Biochemist: The target is a cytochrome c domain-containing protein from Vibrio: MNSVKNLIVGVLFSLVSLTAQAETSPNVETGMQLFRTAGGYGCVACHGQFANGAGNVGGNIRGKTLNDIDDSLANEPTMQLLASTLSNGDRENLAAYLEALGRISLVEWTIEETATSSSVTIEADSPAQLVVFNKLFEPVELSLPQLTSEKTVQLNPYETKAIDWTPSKGVITLNYNQSHLTIDVK

The starting minibinder is: SREAEEEVERLLERIDYLRATAKDPLDVAEEVIAIFDEILDIAYENGLEDAYRDVEAMKTVYSFYIAALQ

In silico complex, binder last:
Amino acid sequence: MNSVKNLIVGVLFSLVSLTAQAETSPNVETGMQLFRTAGGYGCVACHGQFANGAGNVGGNIRGKTLNDIDDSLANEPTMQLLASTLSNGDRENLAAYLEALGRISLVEWTIEETATSSSVTIEADSPAQLVVFNKLFEPVELSLPQLTSEKTVQLNPYETKAIDWTPSKGVITLNYNQSHLTIDVK
Amino acid sequence: SREAEEEVERLLERIDYLRATAKDPLDVAEEVIAIFDEILDIAYENGLEDAYRDVEAMKTVYSFYIAALQ
């Protein structure tokens, strides 16, 4: 019995198997690129640039699965227009991206003419994303020192921006004029 | 103003022309974004709120599309 020959053959077979599997697995980055380009306009056009649906026709789809995508493409009239352009592989990659977004805590803040006061609770030490929409027909400048090292965050009229961070336990209060958002991080 | 609205329309037609005739989308991306910004400036200065909102959305979709091609 040649144990050295068996070891070498086993190692080569394992390397080939690893490369083949990696090339066929659903991919979050590919899903993100598809989200931005599919159908020539991207899913962004209906679901928003952060897939949260705020202010858009298509609604929030963060955390949707492959089954959800397949059902939507089969049964929702507007989504059916995309069915022939999205392969099964494309749908798997999109699902990987949307499921990854579903693991990120979403905080939404709309800056509008009517002052608002609201609160949200999110988990400490887990990835979070603040999605801010400027619904005003005027520029907005924000100071968000608990979320980002940027001195200010600028939003043009009707612009949406996202800020990614990993919050520590505590309370964050966001303010613009008379509007307030309290983020309770537990 | 009527003149500002007509200029916005002409600039949107220029964007459509550039996108329709470019063989590589990346070749016109910088010019298209500059035209979007010009439209937004005109719309803001002339109080064309509906046009501003719609063109800001168009620019956002376009910018994400272009970034994904790079």
């Amino acid at each position: 019995m040649n144990s050295v020959k068996n070891l070498i053959v086993g190692v080569l077979f394992s390397l080939v198997s690893l490369t083949a599997q990696a090339e066929t697995s659903p991919n979050v980055e590919t899903g993100m690129q598809l989200f931005r380009t599919a159908g020539g306009y991207g899913c962004v056009a209906c679901h928003g640039q952060f897939a949260n649906g705020a202010g858009n026709v298509g609604g929030n789809i963060r955390g949707k699965t492959l089954n959800d995508i397949d059902d939507s493409l089969a049964n929702e009239p507007t989504m059916q227009l995309l069915a022939s352009t999205l392969s099964n592989g494309d749908r798997e990659n999109l699902a990987a991206y949307l499921e990854a977004l579903g693991r990120i805590s979403l905080v939404e803040w709309t800056i509008e003419e009517t002052a608002t006061s609201s609160s949200v609770t999110i988990e400490a030490d887990s990835p979070a994303q603040l999605v801010v929409f400027n619904k005003l027909f005027e520029p907005v400048e924000l100071s968000l020192p608990q979320l980002t090292s940027e001195k200010t965050v600028q939003l043009n009229p009707y612009e949406t921006k996202a800020i990614d961070w990993t919050p520590s336990k505590g309370v964050i209060t966001l303010n613009y004029n008379q509007s307030h958002l309290t983020i309770d991080v537990k | 103003s009527r003149e500002a609205e007509e200029e916005v329309e002409r600039l949107l037609e220029r964007i459509d022309y550039l996108r329709a005739t470019a063989k590589d989308p990346l070749d016109v991306a910088e010019e298209v974004i500059a035209i979007f910004d010009e439209i937004l400036d005109i719309a803001y200065e002339n109080g064309l709120e509906d046009a501003y909102r719609d063109v800001e959305a168009m620019k956002t979709v376009y910018s994400f599309y272009i970034a994904a091609l790079q």

All structures and binding outcomes here are predicted from modelled interfaces, not measured.

Does changing binder Tyr52 to Trp, Val61 to Ala and Tyr65 to Ile undermine binding?

Structural biologist: Yes, predicted binding falls sharply. Originally, Tyr52 rests against target Phe137 and Pro157, Val61 against Tyr41 and Ala45, and Tyr65 against Thr37 and Gly40. The candidate has no reliable pose, so its contacts are unknown.

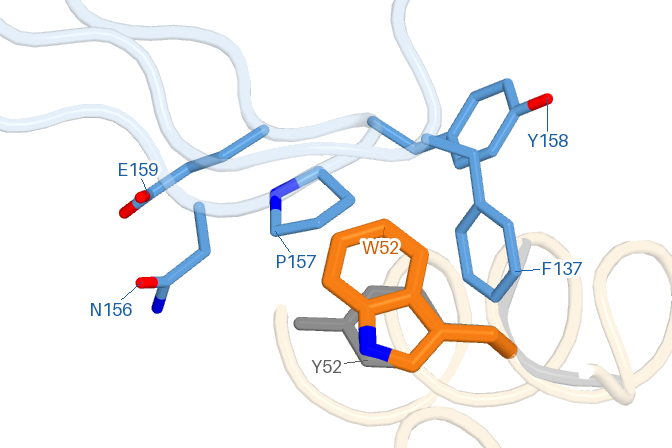
Tyr52 to Trp is overlaid on the baseline pose near target Phe137 and Pro157, with the old side chain gray, the new orange and target residues blue. These views use one predicted model apiece and draw its polar contacts as dashes; some don't hold up in repeat predictions, and the text doesn't count them.

Biochemist: Would binder Glu49 to Asp and Phe64 to Met be worth keeping?

Structural biologist: No, modelled binding declines steeply. Glu49 hydrogen-bonds to target Tyr158, and Phe64 lies against target Arg36 and Gln49. Shorter Asp might not reach, but the candidate cannot be placed confidently.

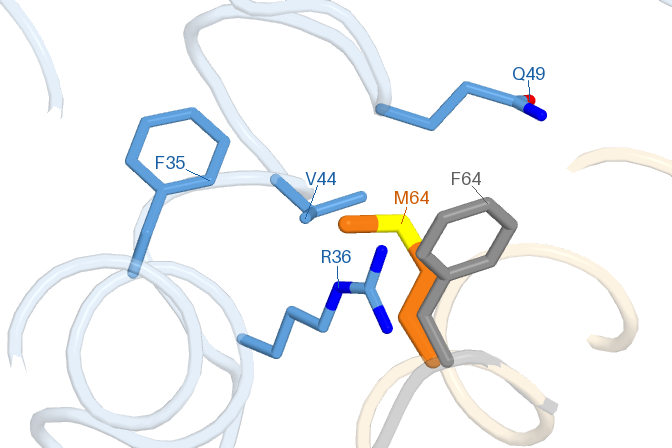
Phe64 to Met is overlaid on the baseline pose near target Arg36 and Gln49.

Biochemist: What do binder Glu49 to Gln, Arg53 to Lys and Tyr65 to Arg do to affinity?

Structural biologist: They lower predicted affinity greatly. Glu49 and Arg53 both meet target Tyr158, while Tyr65 covers target Thr37 and Gly40. Without a dependable new pose, the cause stays open.

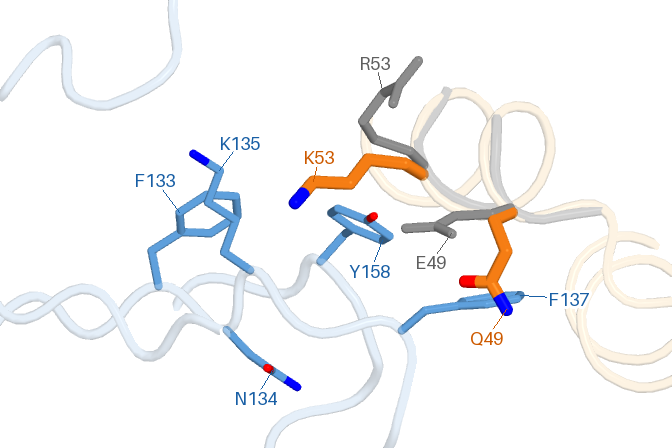
Glu49 to Gln and Arg53 to Lys are overlaid on the baseline pose near target Phe137 and Tyr158.

Biochemist: Were the binder to carry Glu56 to Asp, how would it fare?

Structural biologist: Likely far worse. Glu56, in helix 3, packs against target Tyr158 and Glu159 despite the latter's matching charge. Asp only grazes target Pro157 and Tyr158, and binder Val61 and Tyr65 lose contacts too. With charge unchanged, reach probably matters.

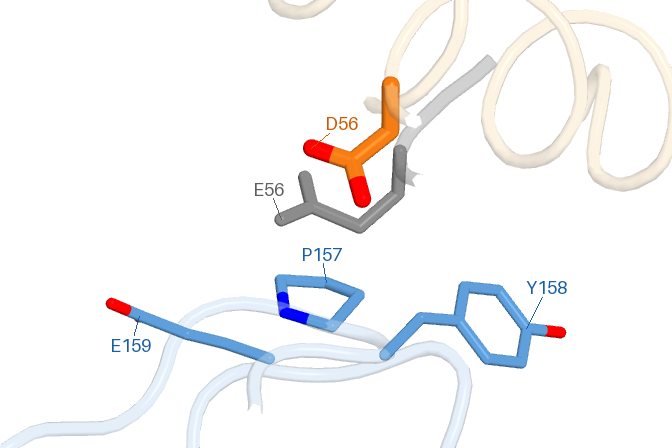
Glu56 to Asp appears beside target Pro157, Tyr158 and Glu159.

Biochemist: Do binder Ala43 to Gln, Glu49 to Asp and Tyr52 to Thr undermine the baseline?

Structural biologist: Yes, severely, by prediction. Ala43 only brushes target Phe137, but Glu49 and Tyr52 sit against it. Smaller replacements may leave that ring uncovered, though no trustworthy pose confirms this.

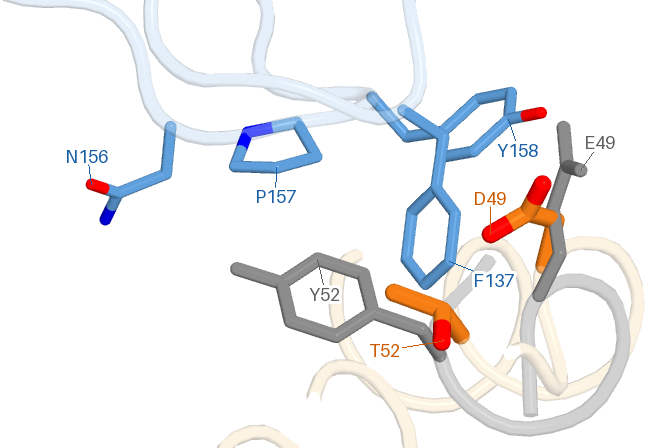
Tyr52 to Thr and Glu49 to Asp are overlaid on the baseline pose near target Phe137 and Tyr158.

Biochemist: Are binder Tyr52 to Val, Glu56 to Asn and Tyr65 to His worth adopting?

Structural biologist: No, expected binding is much weaker. The mutations shrink side chains touching target Phe137, Tyr158 and Thr37, respectively. Lost packing is plausible, but the new arrangement is uncertain.

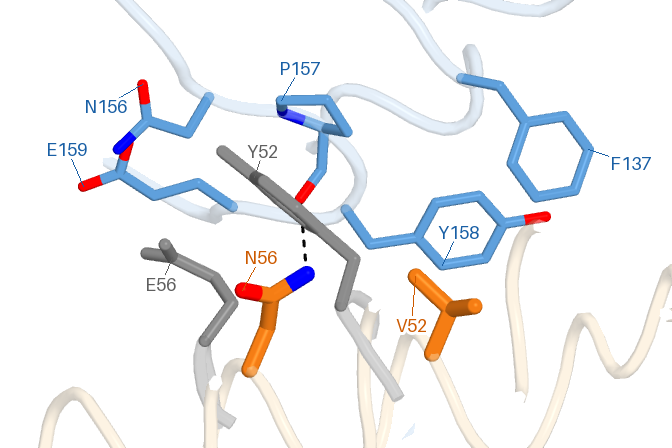
Glu56 to Asn and Tyr52 to Val appear with target Phe137, Tyr158 and Glu159.

Biochemist: What does binder Phe64 to Asp do to affinity?

Structural biologist: It raises predicted affinity. Asp keeps Phe's contacts with target Arg36 and Gln49 and adds a hydrogen bond to the latter. This polar patch probably suits a compact polar group better than a hydrophobic ring. This candidate becomes the baseline.

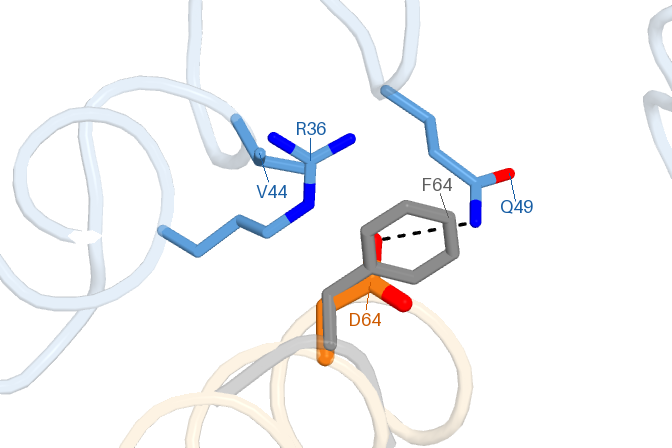
Phe64 to Asp appears among target Arg36, Val44 and Gln49.

Biochemist: How would the binder fare with Ala57 to His and Ala68 to Gly?

Structural biologist: Likely better, so both carry forward. Ala57 has no consistent partner, whereas His reaches target Ala45 and hydrogen-bonds to its backbone. Position 68 skims target Gln33, Arg36 and Thr37 either way. The new bond may help, but neither mutation is tested alone.

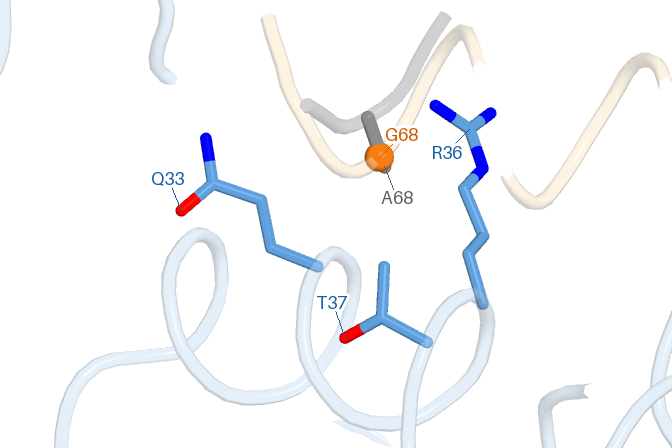
Ala68 to Gly appears near target Gln33, Arg36 and Thr37.

Biochemist: Do binder Asp64 to Tyr, Tyr65 to Gln and Gly68 to Arg undermine that baseline?

Structural biologist: Yes, computed binding drops a long way. Tyr64 still hydrogen-bonds to target Gln49, Gln65 trades ring packing for a bond to target Gly40's backbone, and Arg68 meets target Thr37. However, the pose shifts, and binder Glu56, His57 and Val61 lose interactions, which may outweigh those additions.

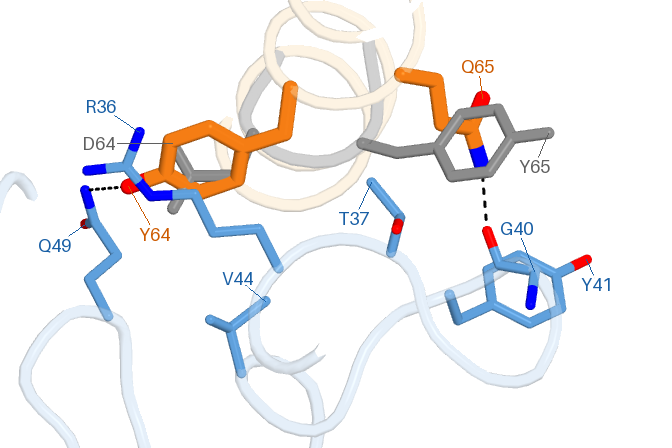
Asp64 to Tyr and Tyr65 to Gln appear with target Arg36, Gly40 and Gln49.

Biochemist: Would binder Tyr44 to Glu, Tyr52 to Ile and Glu56 to Asp merit keeping?

Structural biologist: No, predicted binding declines heavily, and no convincing pose emerges. Both tyrosines cover target Phe137 and Pro157, a nonpolar surface unlikely to welcome Glu. Asp56 is also unfavorable by itself in the starting design.

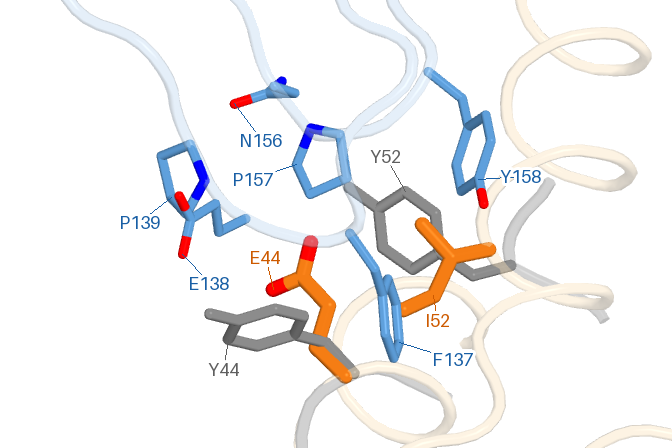
Tyr44 to Glu and Tyr52 to Ile are overlaid on the baseline pose near target Phe137 and Pro157.

Biochemist: How do binder Glu49 to Arg, Glu56 to Gln and Asp64 to Gln affect affinity?

Structural biologist: They raise modelled affinity, giving a new baseline. Arg49 retains contacts with target Phe137 and Tyr158 and adds a salt bridge to Glu113. Gln56 preserves Glu's length without its negative charge beside target Glu159. Gln64 moves its hydrogen bond from target Gln49 to Arg36 and also touches Val44. Each could contribute.

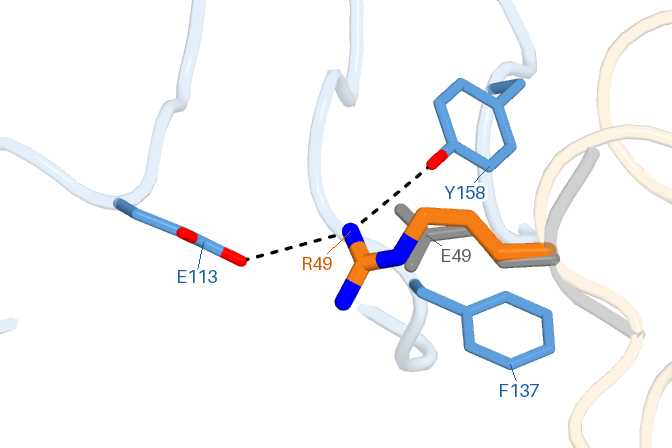
Glu49 to Arg appears with target Glu113, Phe137 and Tyr158.

Biochemist: How would a binder carrying Arg49 to Leu, Tyr52 to Leu and His57 to Trp compare?

Structural biologist: Likely much worse. Leu cannot reproduce Arg49's salt bridge or Tyr52's aromatic surface, and Trp may crowd target Ala45, where His57 fits. These are inferences, since the candidate's placement is unresolved.

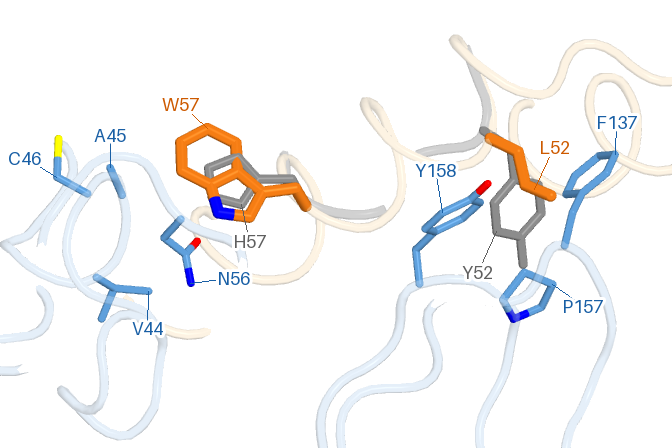
His57 to Trp and Tyr52 to Leu are overlaid on the baseline pose near target Ala45 and Phe137.

Biochemist: Do binder His57 to Ser, Gln64 to Tyr and Gly68 to Ala undermine binding?

Structural biologist: Yes, it is predicted to weaken. Ser57 loses hold of target Ala45, and Tyr64 touches target Arg36 without Gln's hydrogen bond. Ala68 gains packing against that arginine, but binder Arg49 loses its bond to target Tyr158.

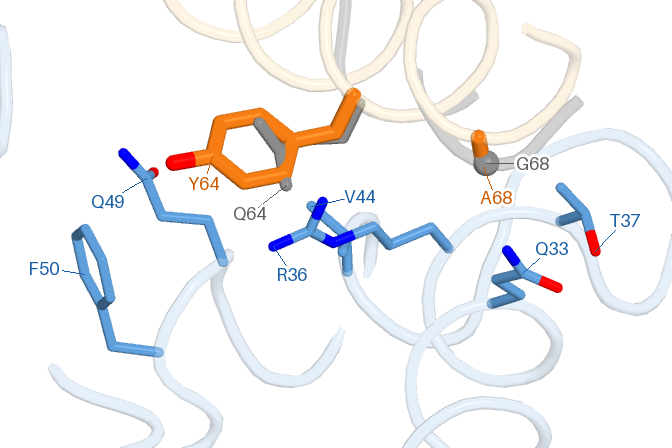
Gln64 to Tyr and Gly68 to Ala appear near target Arg36, Thr37 and Gln49.

Biochemist: Is binder Leu48 to Ala worth keeping?

Structural biologist: Not especially; predicted binding barely changes, so the baseline stands. This loop position only brushes target Phe137 with either side chain, suggesting a peripheral role.

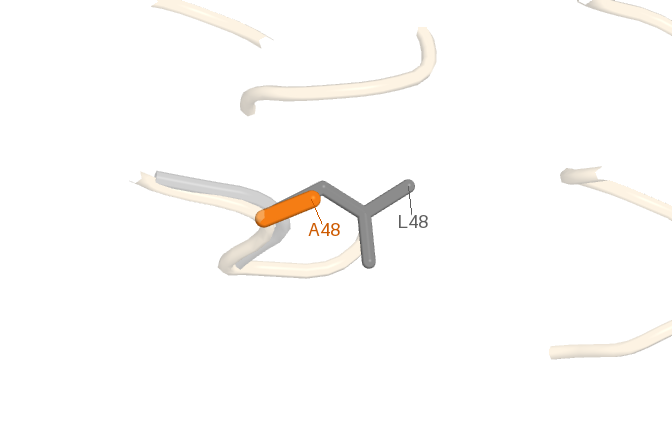
Leu48 to Ala appears with no target residue close enough to draw.

Biochemist: What happens to affinity with binder Tyr44 to Met, Tyr52 to Trp and Gln64 to Tyr?

Structural biologist: Computed affinity falls sharply. Met44 loses contact with target Pro139, and Tyr64 lacks the bond to target Arg36, although Trp52 gains one to target Pro157's backbone. Most packing survives, so the contacts hardly explain so large a drop.

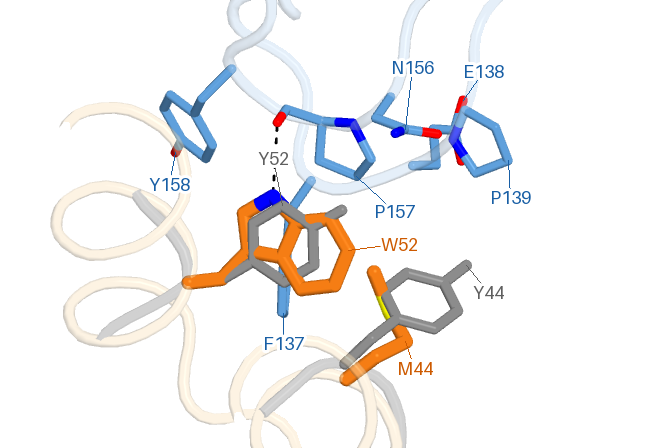
Tyr52 to Trp and Tyr44 to Met appear with target Phe137, Pro139 and Pro157.

Biochemist: Which design comes out best overall?

Structural biologist: The one carrying Glu49 to Arg, Glu56 to Gln, Ala57 to His, Phe64 to Gln and Ala68 to Gly, predicted to bind far better than the start: SREAEEEVERLLERIDYLRATAKDPLDVAEEVIAIFDEILDIAYENGLRDAYRDVQHMKTVYSQYIAGLQ

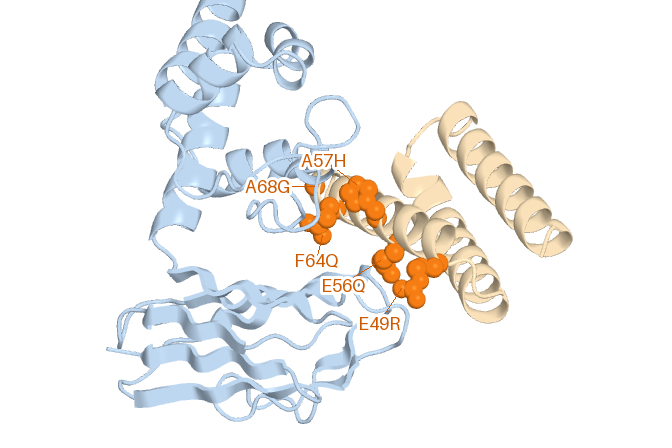
The final complex shows the target pale blue and the binder pale orange, with side chains differing from the start as orange spheres.

Biochemist: What does this target want from a binder?

Structural biologist: The predictions favor covering two patches, mainly with helix 3. At one, binder Tyr52 and helix 2's Tyr44 cover target Phe137 and Pro157, while the long binder residues Arg49, Arg53 and Gln56 meet target Tyr158. Positive or neutral side chains appear to suit the nearby target Glu113 and Glu159.

At the other, they favor binder His57 and Val61 against target Ala45, Tyr65 against target Thr37 and Gly40, and a nonaromatic hydrogen-bonding residue at 64 facing target Arg36 and Gln49.

They disfavor shortening binder residue 56. Replacing the interface tyrosines or putting Tyr at 64 also looks risky, though that evidence comes only from combined mutations.